# Editing an antibody Fv against a sigma factor region 4 protein

The target was an RNA polymerase sigma factor 70 region 4 type 2 domain-containing protein from Actinomycetota.

Target (residues written without a prefix): MRAKVAQSHSKLRHMSEPKTLAEVLAALPDEERIILVMHYLRSMPPSEIAQKLGVPERSVTAVIAIGKARLSKALGL

Starting Fv (heavy chain H: and light chain L:, each numbered sequentially): VH: QVQLVQSGAEVKKPGSSVKVSCKASGGDFNGHEISWVRQAPGQGLEYLGWIDPDDGNTKYNEKFKGRVTITADKSTSTAYMELSSLRSEDTAVYYCARSPLIIIPGRSENYWGQGTMVTVSS VL: DVVMTQSPLSLPVTLGQPASISCRSSQSLPNGPFGTNLYWFQQRPGQSPRRLIYKVSNRDSGVPDRFSGSGSGTDFTLKISRVEAEDVGVYYCMQDQNDRVTFGQGTKLEIK

A model of the two together, with the target as the first chain:
Amino acid sequence: MRAKVAQSHSKLRHMSEPKTLAEVLAALPDEERIILVMHYLRSMPPSEIAQKLGVPERSVTAVIAIGKARLSKALGL
Amino acid sequence: QVQLVQSGAEVKKPGSSVKVSCKASGGDFNGHEISWVRQAPGQGLEYLGWIDPDDGNTKYNEKFKGRVTITADKSTSTAYMELSSLRSEDTAVYYCARSPLIIIPGRSENYWGQGTMVTVSS
Amino acid sequence: DVVMTQSPLSLPVTLGQPASISCRSSQSLPNGPFGTNLYWFQQRPGQSPRRLIYKVSNRDSGVPDRFSGSGSGTDFTLKISRVEAEDVGVYYCMQDQNDRVTFGQGTKLEIK
């Protein structure tokens, strides 16, 4: 369950054990968190992220894939 | 300490294929990429391509597209590079190298294999 | 592709003297918060390449501090403050932007 769909119900987190989006993001290495924020919250394509951060595009796509899997698991999807 | 150990030297005829292996010992591929680079005798370094062993994603130098295939086996920590339709100008030492997927100031590791000589002669 | 051009291609140096190797890229290499994807490698005679410098100016582990890197945009430099006998070999710059890795043609450093 993605935070956008259910996150407006912040009180629901007290009733369940799944990690919040904020908790998952805070546990990530800084470089991974920045990439996920740029991609998912700012709707930035991988090539633009790569150029702005100074990392190869392949690294950005790998981090996005890993991050997507982690977010899905942590949010109970 | 990570070591990359490559397969032994090969002598091949034009038109055949070669497959070079690169085994990581003392570590795994998690969070890393494997790149392949070659060096013809007396010449500089030439990039062939890379693989992310976690998902099998690859990209090749366009100069070699259609002839190079890079694969990896996570269970054995081994990467492979296959070059087909060999020509005499493919005679070179072939190297594998391992690096983190993301390189940032203050944190990086880069390891190279010992190289594999591939000789293509008729 | 980004063409990397090294100068000089041959560099005879007196032991104990400084050495400087230039690397120019055909396109400006972006600089972001994670640095610029410009790297330097050393290849001693008969050995595999070894990375010396990553992200323009960061020394790899075990690389002596007489090696330094600098530059930005299209102009990059590797310096050796005092050349030692073990520094003989070929030096390569490399860029790794947009998954199109390219190397310079190499600079052969020799003791004269």

Every structure and binding effect described here was predicted by computation, not measured.

## H:N57Y

The starting Fv served as the first template, the running best against which a mutant was judged. Its H:N57, in CDR-H2, only grazed T61. In the prediction, H:N57Y appeared to impair binding severely. No reliable pose emerged; tyrosine may have been too bulky, although the faint original contact explained little.

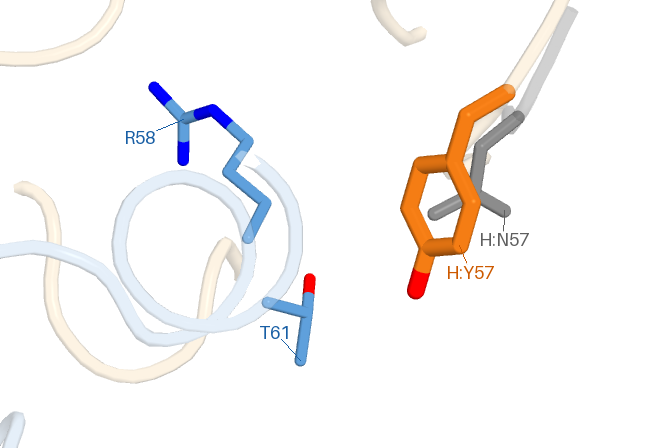
H:N57Y overlaid on the template's pose near R58 and T61, with the old side chain gray, the new one orange and target residues blue. The close-ups each come from a single predicted structure, whose polar contacts are dashed; the text counts only contacts that most of the models share.

## L:F34K+L:D99Y

L:F34, in CDR-L1, lay against E31, I34, L53 and V55 and shared a backbone hydrogen bond with L53. L:D99, in CDR-L3, hydrogen-bonded to the backbone of E57 and R58 and formed a salt bridge with R58. The computed call on the pair was far worse. The mutant could not be placed with confidence, and either lost hydrophobic packing or lost charge pairing could have been responsible.

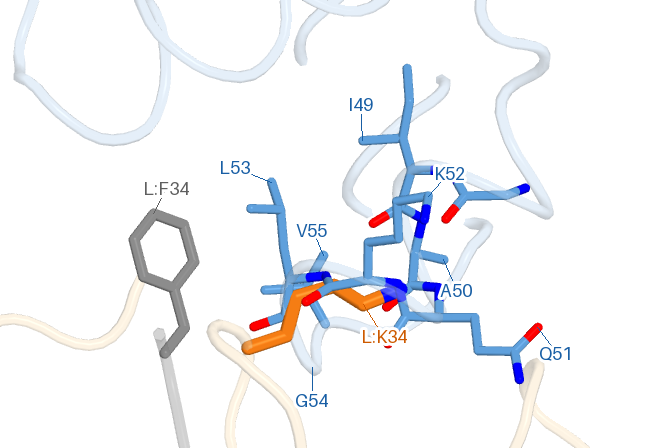
L:F34K overlaid on the template's pose beside target residues E48 to V55.

## L:P30S

L:P30, in CDR-L1, rested against Q51. With L:P30S, the Fv was predicted to bind much more loosely. Its placement was uncertain. Proline restricts the backbone, so serine may have relaxed a loop shape that the interface needed.

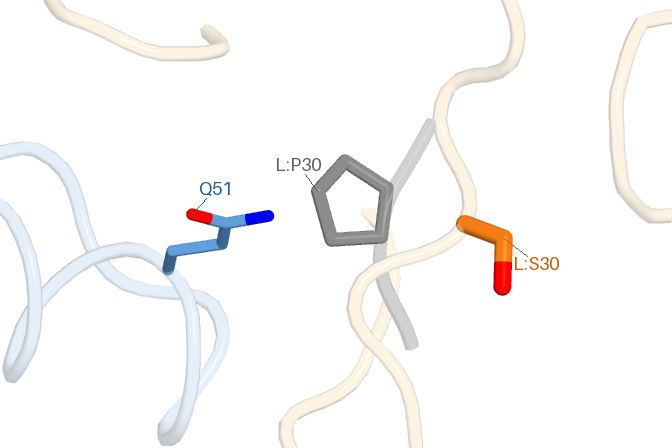
L:P30S overlaid on the template's pose beside Q51.

## L:N37V

L:N37, also in CDR-L1, hydrogen-bonded to the backbone of G54. For L:N37V, modelled binding was lower. No dependable pose resulted, but valine's side chain cannot make that bond, which probably contributed.

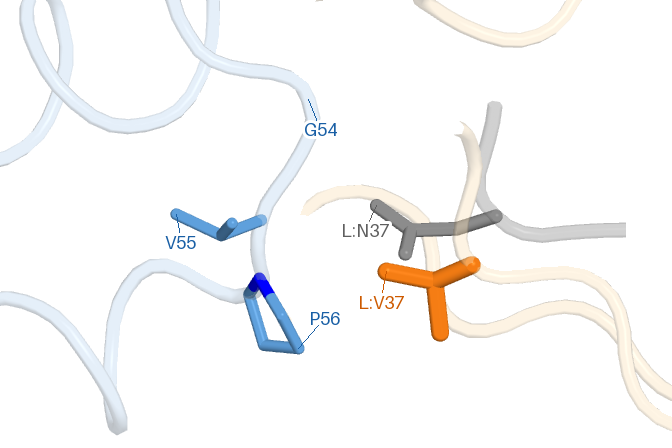
L:N37V with G54, V55 and P56.

## H:G31K

H:G31, in CDR-H1, had no consistent target contact. H:G31K appeared to improve predicted binding, and this mutant became the template. The lysine formed a salt bridge with E32, a gain that presumably outweighed repulsion from nearby R70.

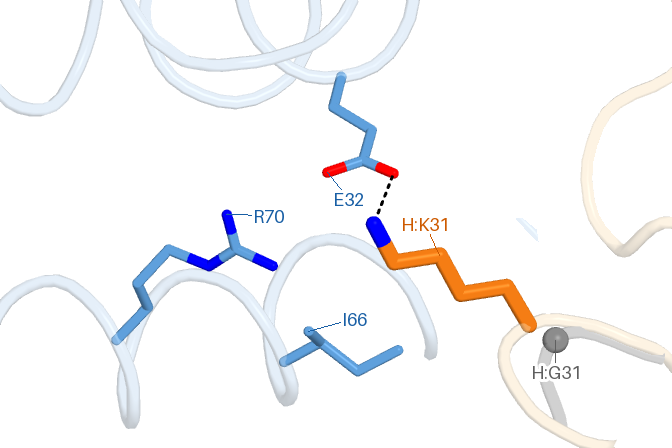
H:G31K with E32, I66 and R70.

## H:E33D

H:E33, in CDR-H1, made a salt bridge with R58. The prediction for H:E33D came out far worse. The complex had no trustworthy pose. Aspartate keeps the charge but is one methylene shorter, suggesting that reach mattered here.

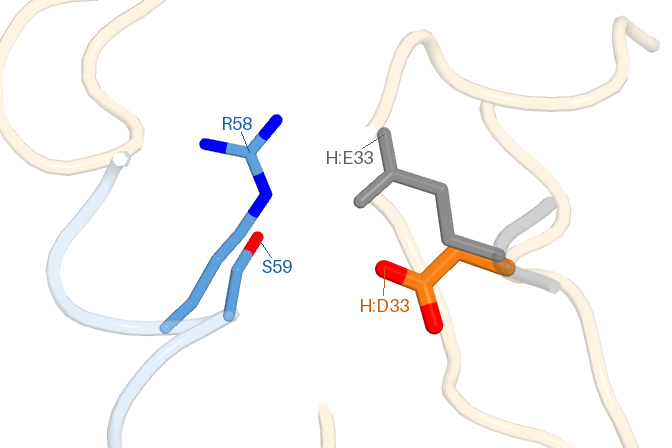
H:E33D overlaid on the template's pose near R58 and S59.

## L:D96Q

L:D96, in CDR-L3, also paired with the charge of R58. The L:D96Q mutant was expected to hold the target much more loosely. It had no well-defined placement, plausibly because a neutral amide cannot replace an acid in a salt bridge.

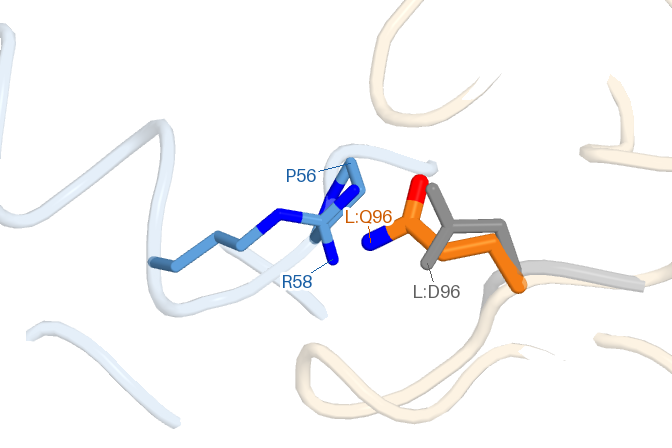
L:D96Q overlaid on the template's pose near P56 and R58.

## L:P33F

L:P33, in CDR-L1, leaned on L53. For L:P33F, computed binding was higher, and the edit joined the template. Phenylalanine kept that contact and added backbone-to-backbone hydrogen bonds with K52 and L53, while H:I102 gained contact with V55. Proline lacks a backbone NH, so replacing it may have let the loop pair with the target's main chain.

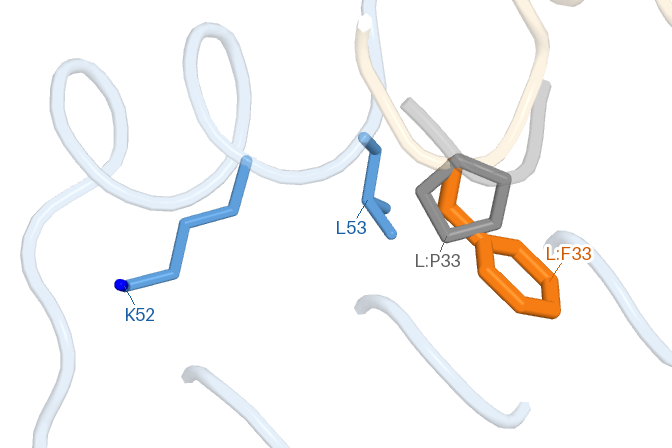
L:P33F with K52 and L53.

## L:D96Q alongside L:F33

In the updated template, L:D96 touched P56 and retained its salt bridge with R58. L:D96Q appeared to impair modelled binding here too. The Fv adopted a different pose, with the glutamine hydrogen-bonded to target D30. That bond was apparently a poor substitute for the original arrangement around R58.

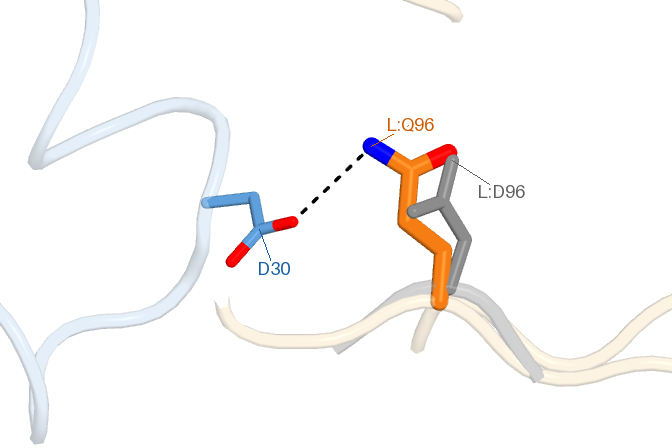
L:D96Q near D30, with the template overlaid on the mutant's pose.

## L:F33Y

L:F33 paired with the backbone of K52 and L53 and sat against L53. The computed verdict on L:F33Y was no real difference, so phenylalanine stayed. Tyrosine made the same contacts, and its hydroxyl seemed to add nothing.

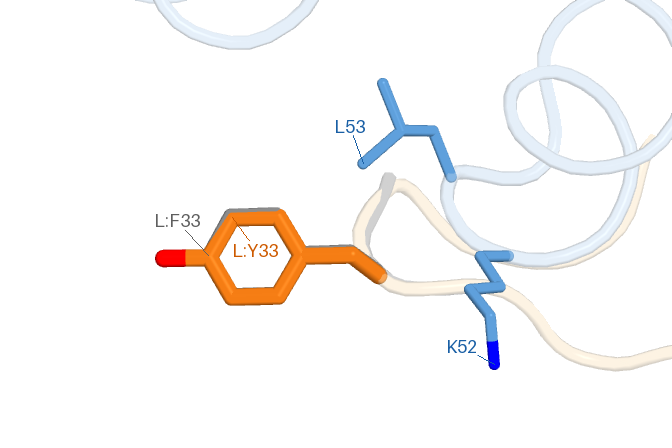
L:F33Y with K52 and L53.

## L:F34S

L:F34 nestled against E31, L53 and V55, with a backbone hydrogen bond to L53. With L:F34S, predicted binding was far looser. No reliable pose was obtained; small, polar serine probably could not fill the space left by the ring.

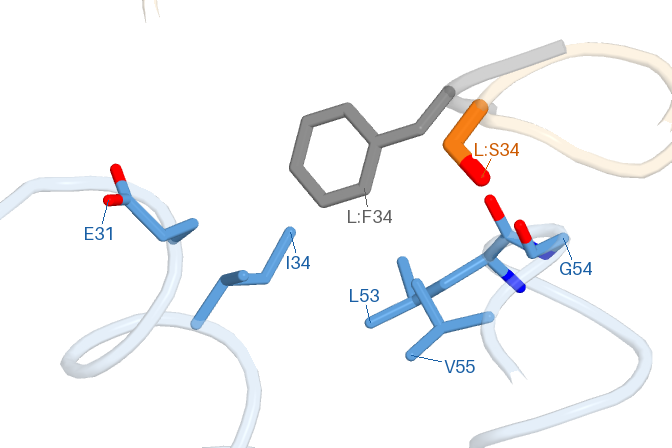
L:F34S overlaid on the template's pose near E31, I34, L53 and V55.

## H:D52R

H:D52, in CDR-H2, only brushed A62 and I66. For H:D52R, expected binding held roughly steady, and the template was unchanged. Arginine hydrogen-bonded to the R58 backbone and lay against A62, while H:E33 gained packing with R58. However, H:I102 lost V55 and L:D96 lost P56, so gains and losses may have cancelled.

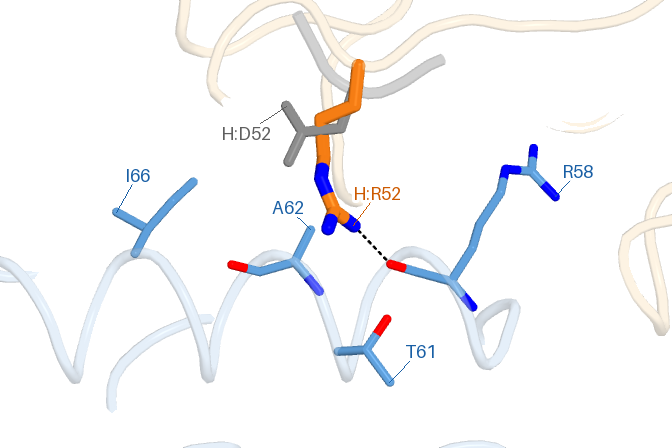
H:D52R with R58, T61, A62 and I66.

## L:F34V

This edit put a smaller hydrophobic group in place of the ring touching E31, L53 and V55. L:F34V appeared to weaken computed binding greatly. The backbone bond to L53 survived, but the packing vanished, and H:I104 also lost contact with E31. Taken with the serine mutant, this suggested that the position needed a large side chain, and that hydrophobicity alone fell short.

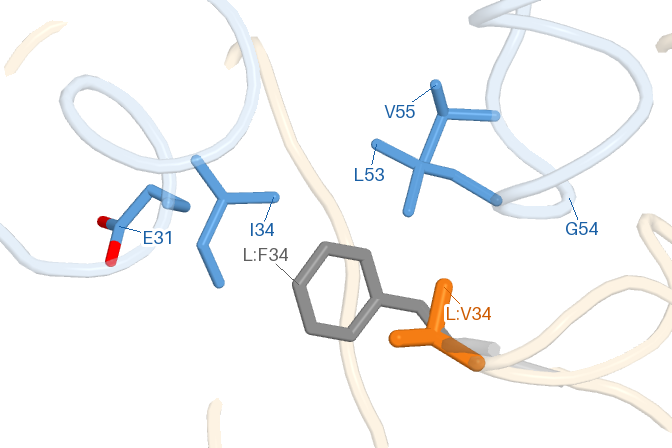
L:F34V with E31, I34, L53 and V55.

## H:D52V+H:D54V

In CDR-H2, H:D52 skimmed A62 and I66, and H:D54 rested on I66. The predicted call on the pair was better, and both edits entered the template. H:V52 packed against R58, and H:V54 against A62 and I66. Elsewhere, L:F34 lost V55, L:D96 lost P56, and L:D99 came near the like charge of E57. Valines likely suited this largely nonpolar helical patch better than acids did, though neither edit was tested alone.

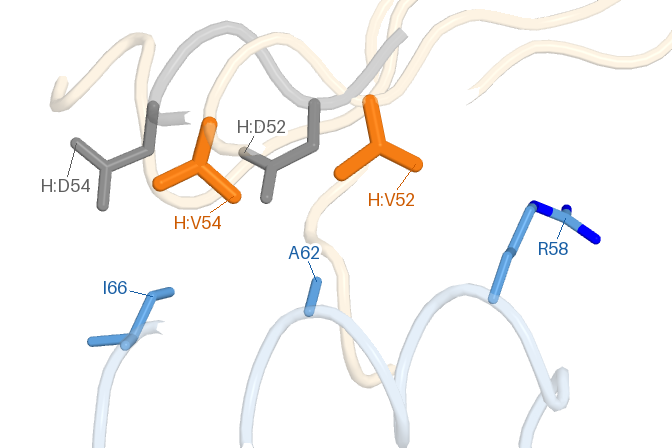
H:D52V+H:D54V with R58, A62 and I66.

## L:F33I

L:F33 still touched L53 and bonded to the backbone of K52 and L53. With L:F33I, the Fv was modelled to bind much like the template, which was retained. Isoleucine preserved those contacts, and L:F34 regained V55. The earlier gain at this position therefore seemed to come from removing proline more than from adding a ring.

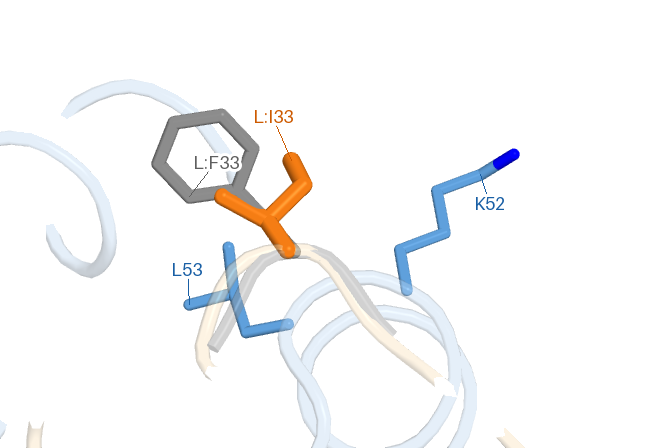
L:F33I with K52 and L53.

## H:H32Y+H:I103V

Neither H:H32, in CDR-H1, nor H:I103, in CDR-H3, made lasting contact with the target. For H:H32Y+H:I103V, predicted binding was about level, and neither edit was kept. The new residues also stayed off the target, which probably explained the indifference.

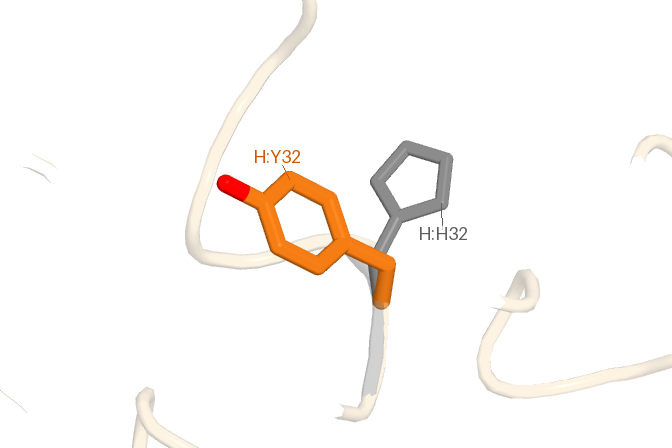
H:H32Y, with no target residue near enough to draw.

## H:I102L

H:I102, in CDR-H3, fitted against E31, V55, S59 and V63. H:I102L appeared to have essentially no effect on computed binding, so isoleucine remained. Leucine kept E31, V55 and V63 and traded S59 for I35, suggesting that the site accepted either shape.

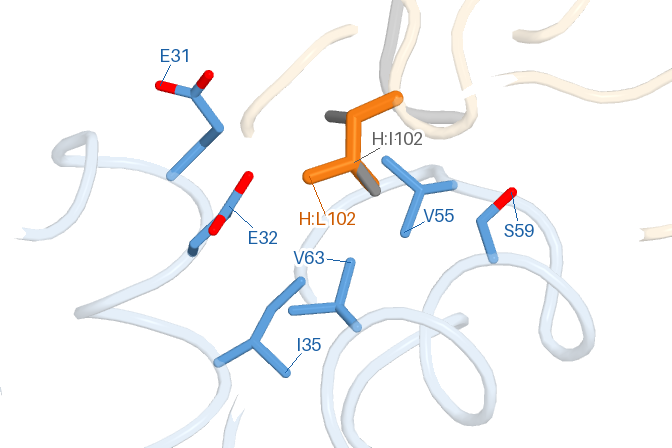
H:I102L with E31, I35, V55, S59 and V63.

## What the target wants from a binder

The best design overall carried H:G31K+H:D52V+H:D54V+L:P33F and was predicted to bind far better than the starting Fv, with a confidently modelled interface.

Final Fv: VH: QVQLVQSGAEVKKPGSSVKVSCKASGGDFNKHEISWVRQAPGQGLEYLGWIVPVDGNTKYNEKFKGRVTITADKSTSTAYMELSSLRSEDTAVYYCARSPLIIIPGRSENYWGQGTMVTVSS VL: DVVMTQSPLSLPVTLGQPASISCRSSQSLPNGFFGTNLYWFQQRPGQSPRRLIYKVSNRDSGVPDRFSGSGSGTDFTLKISRVEAEDVGVYYCMQDQNDRVTFGQGTKLEIK

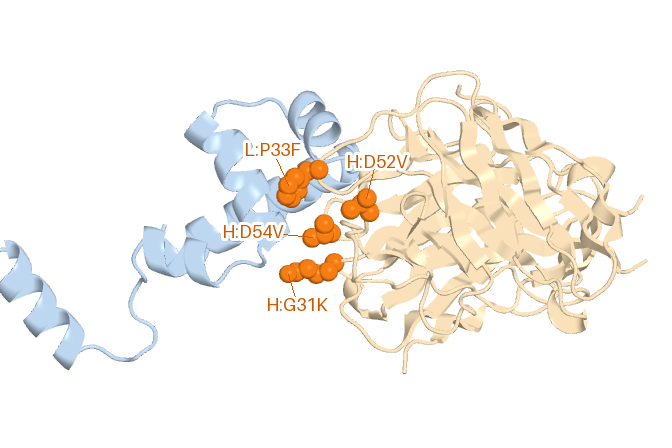
The whole final complex, with the target pale blue, the binder pale orange and side chains that differ from the start as orange spheres.

The predictions favored surrounding target R58 with acids: glutamate at H:33 and aspartate at L:96, joined by L:D99, with H:W50 packed alongside. Along K52 to G54, they favored a large aromatic at L:34, a hydrogen-bonding side chain at L:37, and a residue capable of backbone pairing at L:33, where phenylalanine, tyrosine and isoleucine served about equally.

They also favored lysine at H:31 opposite E32, valines together at H:52 and H:54 facing R58, A62 and I66, and isoleucine or leucine at H:102. H:L101 against S59 and A62, H:R107 paired with E31, and L:K55 bonded to G54 completed the interface but were never varied.

The edits to avoid, by these predictions, were those that shortened H:E33, neutralized L:D96, shrank L:F34 or removed the amide of L:N37, along with serine at L:30 and tyrosine at H:57.